Designing a minibinder against a Sphingomonas opacity protein

An exposed phenylalanine stands out from the strands of this target, an opacity protein from Sphingomonas, with hydrophobic residues and glycines nearby and acidic residues at the edge of the site. A 63-residue minibinder was modelled with its first and third helices across this surface. All structures and effects described here came from computation, and none was measured.

Target: MRFTTIALAAATLAATPAAAQDFTGPRLEANIGYDRLDADTGVAGAPDHAEGLRLGAAVGYDVALGPNFTIGAEAGIGWSLDDRERAAVGTSRVGIDSGRDIDVSLRLGARVAPRTLLYAKAGWANTRFEGEVRNASGALVSRVRGDEDGYRLGAGVEQALGRRLFVKGEYRYTNYGDDLERHQALVGFGVRF

Starting binder: DDEKKRKQKKAIVEFFEAVAKELNGEEAEELLGYLRKSIDKPSPMKLLFTGIQMLKRFQRERQ

The predicted pose of the binder on its target:
């Protein structure tokens, strides 16, 4: 192994720039985008959705499945600002927020050009939510908290930029059951090692 | 699990029972009637969201 290790290390170093463009190894990512929570509430005259911005981050690890495909795992976290639905009741305000949103997923990718990967993801997500009542002075009077699990599907395009950087566009769908679902459209930026 | 979700839903119903004290009789009856009828069906997040949407409708109707 020692002589083989030296030879492999030299060959690996000579080939490393080219191998880094096969969309494998660890990656770190930050992302931003659109977030929409949909529910079929049956409440006439009010929207059945809340929408706004989402910010997030993720880590992942991908390995090759032959020359043009990858499989990997990803864990992510983010926050949505769109679930701040509020109503005035007397002098009080009552509202709902989403807190942190976390996920873990498997990712399958297909390299469709030298620096372009198409991918699909499937996994699990957990989203924290909170109800609040605030009085006229803005002080918190009452609070209720919980979280919801759902399955999350995603698809996107990752574009390598040079040797380590990438950008991506991704669409996600989350189903929490009970006609409650979330849609997200994200742009991501990251580094692959 | 089911027990965690039941506790969450009960807490949400109690949350809205307190809010209902600030509503008129017709509004309070509609909100609490929905919650009692629906406590076993929707997920906790949907239950809370729907309750908030009902409050928004009540607010709009008062304008």
């Amino acid at each position: 192994m020692r002589f083989t290790t030296i030879a492999l290390a030299a060959a690996t170093l000579a080939a490393t720039p080219a191998a880094a463009q096969d969309f494998t190894g660890p990656r770190l990512e930050a992302n931003i985008g659109y977030d929409r929570l949909d529910a079929d509430t049956g409440v006439a005259g009010a929207p059945d959705h809340a929408e706004g911005l989402r910010l997030g981050a993720a880590v992942g690890y991908d390995v090759a499945l032959g020359p043009n495909f990858t499989i990997g795992a990803e864990a992510g976290i983010g926050w949505s600002l769109d679930d701040r639905e509020r109503a005035a009741v007397g002098t009080s305000r009552v509202g709902i927020d989403s807190g942190r949103d976390i996920d873990v997923s498997l990712r399958l990718g297909a390299r469709v050009a030298p620096r372009t990967l198409l991918y699909a993801k499937a996994g699990w997500a957990n989203t924290r939510f909170e109800g609040e009542v605030r009085n006229a002075s803005g002080a918190l009077v009452s609070r209720v908290r919980g979280d919801e699990d759902g399955y999350r599907l995603g698809a996107g395009v990752e574009q390598a930029l040079g040797r380590r950087l990438f950008v991506k566009g991704e669409y996600r769908y989350t189903n929490y059951g009970d006609d409650l679902e979330r849609h997200q459209a994200l742009v991501g930026f990251g580094v692959r090692f | 699990d089911d027990e965690k979700k039941r506790k969450q839903k009960k807490a949400i119903v109690e949350f809205f029972e307190a809010v209902a004290k600030e509503l008129n009789g017709e509004e309070a009856e509609e909100l609490l009637g929905y919650l009692r009828k629906s406590i076993d069906k929707p997920s906790p997040m949907k239950l809370l969201f729907t309750g908030i949407q009902m409050l928004k409708r009540f607010q709009r109707e008062r304008q």

That phenylalanine is target F129. All swaps were in the binder, and each variant was compared with the reference, meaning the best design so far.

The first variant combined M45E, Q53L and Q59M in helix 3. M45 had packed on target F129, E148, Y176 and L180, Q53 had grazed the surface, and Q59 had hydrogen-bonded to the target A88 backbone. It was predicted to bind far more weakly. No reliable pose emerged, but a carboxylate between F129 and acidic E148 was a plausible culprit.

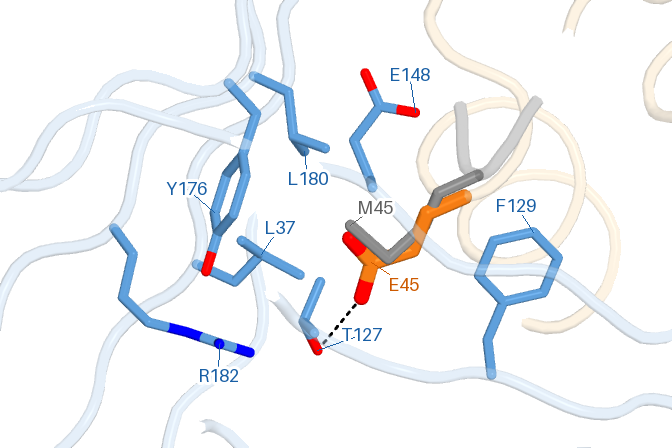
Binder swap M45E near target F129, E148 and Y176, with the old side chain gray, the new one orange and target residues blue. Each close-up shows one of several predicted models, with close polar atoms joined by dashes; some don't hold up in repeat predictions, and the text doesn't count them.

Next came F49Y and L55K. F49 had nestled among target L37, A39, T41 and D48 to A50, while L55 had covered target V89 and V94. This was a far poorer predicted binder, again without a trustworthy pose. Placing a charge against valines probably hurt, though the tyrosine could have contributed.

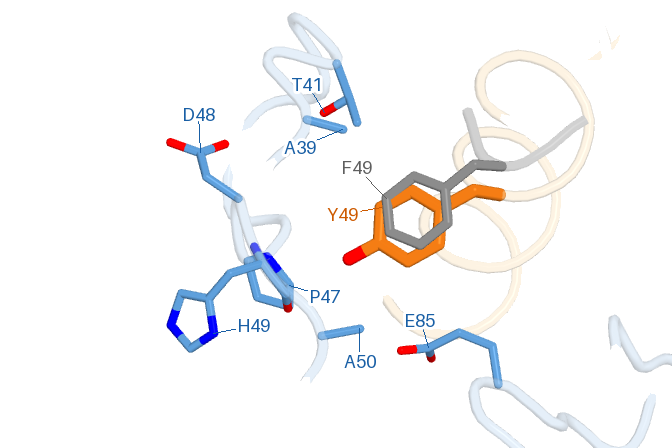
F49Y beside target A39, T41 and H49.

Q8E, L48I and K56Q changed, respectively, a contact with target G146, packing on target I96, F129, G131 and V144, and a salt bridge to target E85. Predicted binding was about the same. I48 kept I96 and F129, and Q56 hydrogen-bonded to E85, which may have preserved enough. The starting design remained the reference.

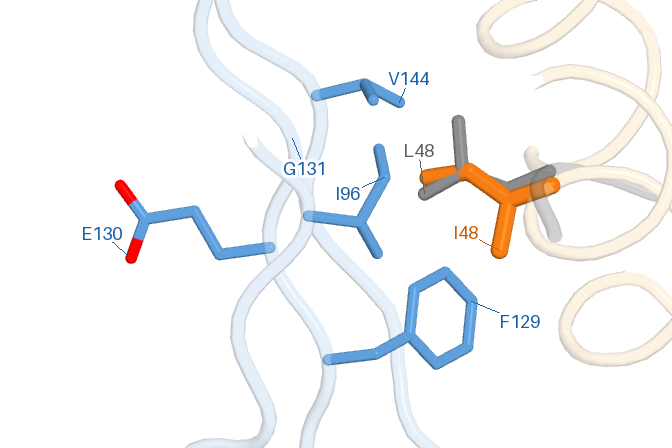
L48I beside target I96, F129 and V144.

V19S in helix 1 and L55I in helix 3 altered residues that both lay on target V89 and V94. The variant was predicted to bind more weakly. I55 still covered the valines but S19 hardly reached them, suggesting that a small polar residue suited this greasy patch poorly.

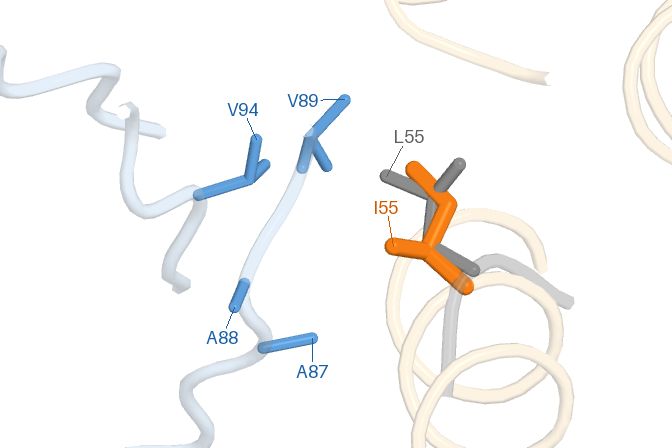
L55I beside target A87, V89 and V94.

A18V was paired with I52F. A18 had no steady partner, while I52 had rested on target E85, V94, G95 and I96. The result was a better predicted binder and became the reference. V18 reached target S142, and F52 extended to target R86 and A87. Both larger side chains probably filled spare room, so neither could be credited alone.

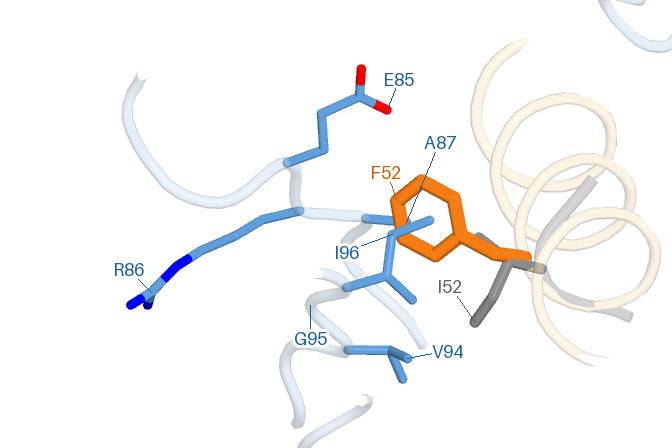
I52F beside target E85, A87 and G95.

F15S, S43I and K56L followed. F15 in helix 1 had spanned target V94, G131 to V133 and S142 to V144, loop residue S43 had made a backbone hydrogen bond to target D178, and K56 had paired with target E85. Predicted binding weakened. S15 only hydrogen-bonded to S142, and L56 gave up the salt bridge. These losses apparently outweighed new packing by I43 around target Y176 and L180.

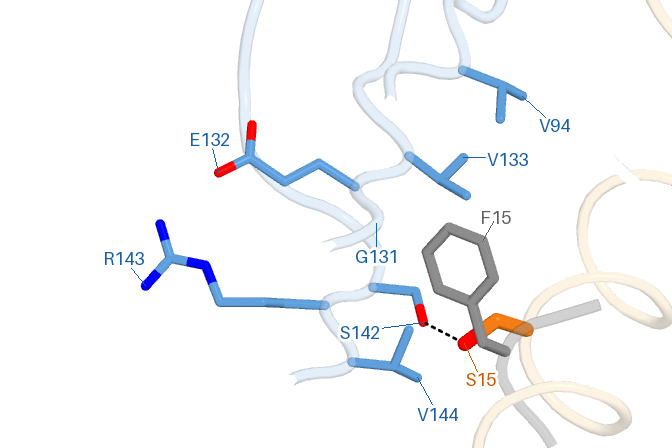
F15S beside target G131, V133 and S142.

Another variant carried F15M, K46H and F52Y. Both rings had lain across the target's strands, and K46 had hydrogen-bonded to the backbones of target D40 and D178. Predicted binding was essentially unchanged, and the swaps were not kept. M15 still covered target G131, V133 and V144, H46 retained the D40 bond, and Y52 bonded to the target E85 backbone. Methionine seemed bulky and nonpolar enough to stand in for a ring.

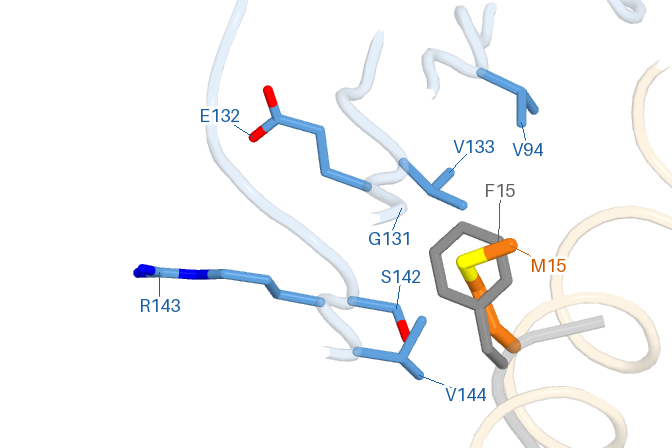
F15M beside target G131, V133 and V144.

Q8E, A11G and Q53F involved lightly engaged residues: Q8 had brushed target F129, G146 and D147, A11 had grazed target V144, and Q53 had leaned on target P47. The variant was a comparable predicted binder, leaving the reference in place. F53 spread onto target D48 to A50, but binder F49 lost target A39 and T41, perhaps cancelling the gain.

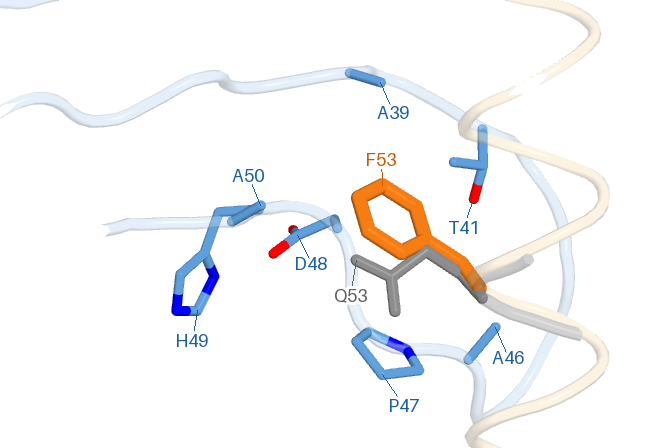
Q53F beside target P47, D48 and H49.

Then came K5Y, M45Y and R60K. K5 had formed a salt bridge with target E148, M45 had sat against target F129 and its neighbors, and R60 had bonded to the target G45 backbone. This variant was predicted to bind more tightly and became the reference. Y5 packed on E148 and bonded to the target D149 backbone. Y45 traded target Y176 for L37 and T127 and hydrogen-bonded to target R182, while K60 had no steady contact. One or both tyrosines probably helped by combining packing with hydrogen bonding.

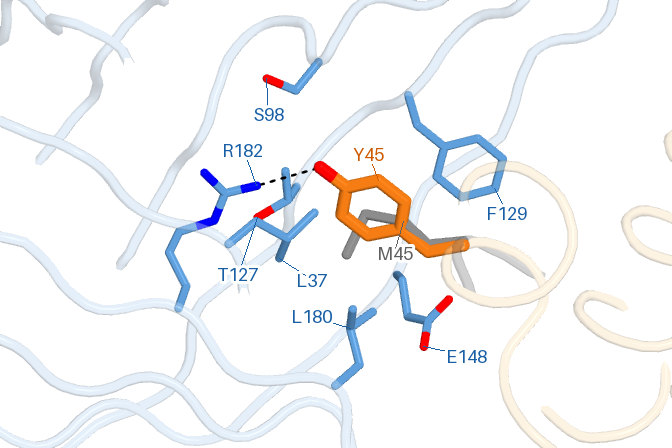
M45Y beside target T127, F129 and R182.

I12V, F49Y and R57K were tried together. I12 had packed on target F129 and V144, F49 had occupied the patch around target A39 and H49, and R57 had touched target G45 and bonded to the backbone of target A44. The outcome was a poorer predicted binder. V12 and K57 scarcely reached the target, while Y49 gained a bond to the H49 backbone but lost target D48 and A50. Even conservative shortening may have loosened the fit.

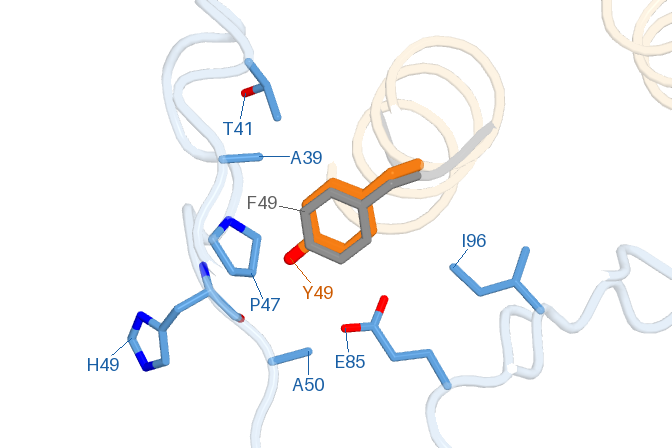
F49Y beside target T41, H49 and A50.

Q8E was combined with the reversion Y45M. Q8 had contacted target G146 and the target D147 backbone, and Y45 had reached from target F129 to R182. Predicted binding held level, and the reference stayed. E8 kept its backbone bond despite the nearby charge of D147, and M45 lost R182 but regained target Y176. This suggested that Y45 was not essential to the earlier gain.

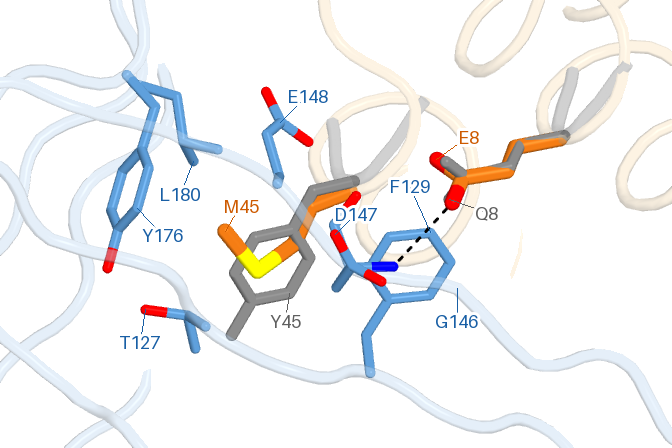
Y45M and Q8E beside target F129, D147 and Y176.

Q53F and R57K changed the residues touching target P47 and target A44 and G45, respectively. The pair was predicted to bind more weakly. F53 added packing, but K57 lacked the A44 hydrogen bond, and binder K46 and K56 lost their salt bridges. Since Q53F had been tolerated earlier, R57K was the likelier cause, although it was never tested alone.

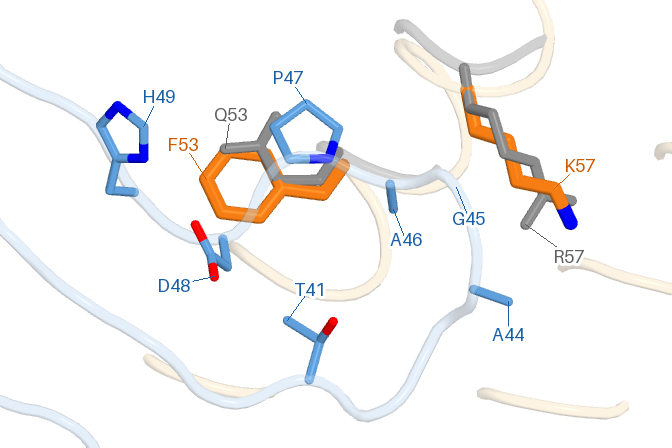
Q53F and R57K beside target A44, G45 and P47.

D2H, E22G and Y45M came next. D2 had no steady contact, E22 had lain on target V89 and S92, and Y45 had packed by target F129. There was no clear change in predicted binding, so the reference stood. H2 stayed free, G22 made little contact, and M45 packed as before. The E22 side chain therefore looked dispensable.

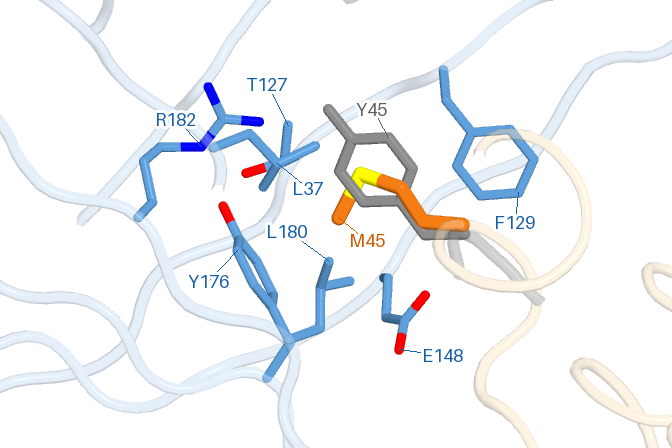
Y45M beside target F129, Y176 and L180.

Q8E, Y45M and Q53F together revisited the contacts with target G146, F129 and P47. This was an equivalent predicted binder and was not carried forward. E8 and M45 both packed on F129, while F53 again gained surface as binder F49 lost target A39 and T41. The neighboring rings may have competed for space.

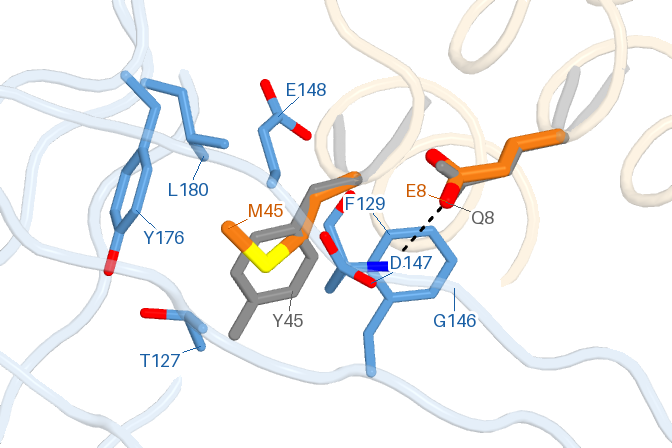
Y45M and Q8E beside target F129, G146 and E148.

K4Y, I12T and Q53R replaced residues that had, in turn, paired with target D147, packed on target F129 and V144, and touched target P47. Predicted binding was far weaker. Y4 hydrogen-bonded to D147 and R53 formed a salt bridge with target E85, but T12 lost F129, and binder Y5 lost its contacts. Y5 had also let go in the I12V variant, so I12 may have helped seat helix 1.

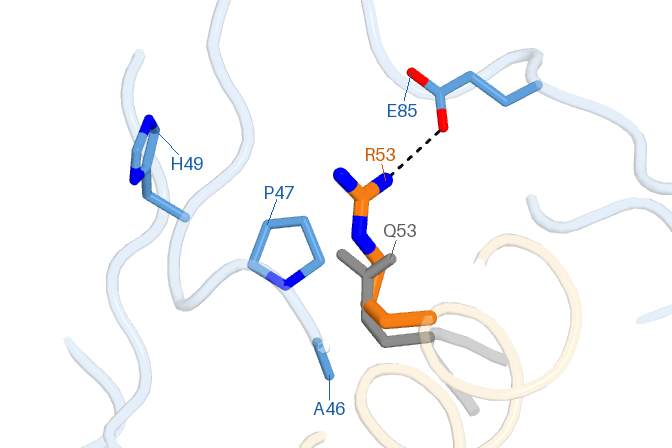
Q53R beside target P47 and E85.

F15T, M54S and L55M altered the ring over target G131, the contact with target V43, and the cover on target V89 and V94. This was a far poorer predicted binder. M55 kept both valines, but T15 reached only target S142, and S54 hardly met V43. As with F15S, lost hydrophobic bulk was the likely reason.

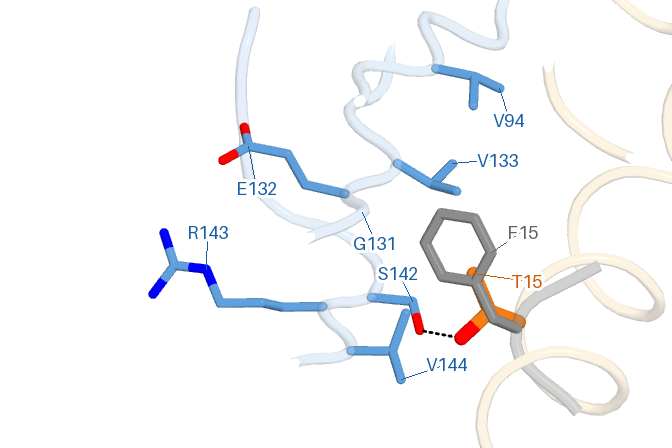
F15T beside target V133, S142 and V144.

The best design overall carried K5Y, A18V, M45Y, I52F and R60K. It was predicted to bind far more tightly than the start, with a confidently modelled interface.

Final binder: DDEKYRKQKKAIVEFFEVVAKELNGEEAEELLGYLRKSIDKPSPYKLLFTGFQMLKRFQKERQ

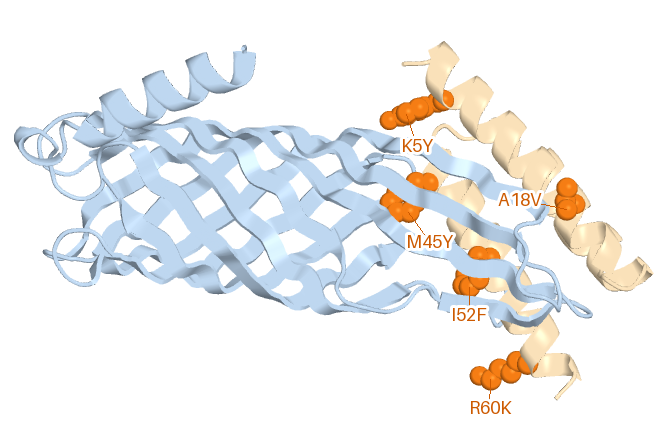
The final complex, with the target pale blue, the binder pale orange and side chains that differ from the start as orange spheres.

The predictions favored broad hydrophobic coverage of the target's strands, although swaps always came in groups, so individual roles remained inferences. In binder helix 1, that meant isoleucine at 12 against target F129, phenylalanine or methionine at 15 over target G131, and valines at 18 and 19. In helix 3, it meant methionine or tyrosine at 45, phenylalanine at 49, an aromatic ring at 52, and nonpolar residues at 54 and 55. Target G131 and G95, lacking side chains, probably left room for the bulky residues at binder 15 and 52.

At the rim, the predictions favored tyrosine at binder 5 and arginine at 57, both hydrogen-bonding to the target backbone, while positions 2, 8, 11 and 22 tolerated change. They argued against charges at 45 or 55, small or polar residues at 12, 15, 19 or 54, and counting on a new salt bridge to make up for lost hydrophobic packing.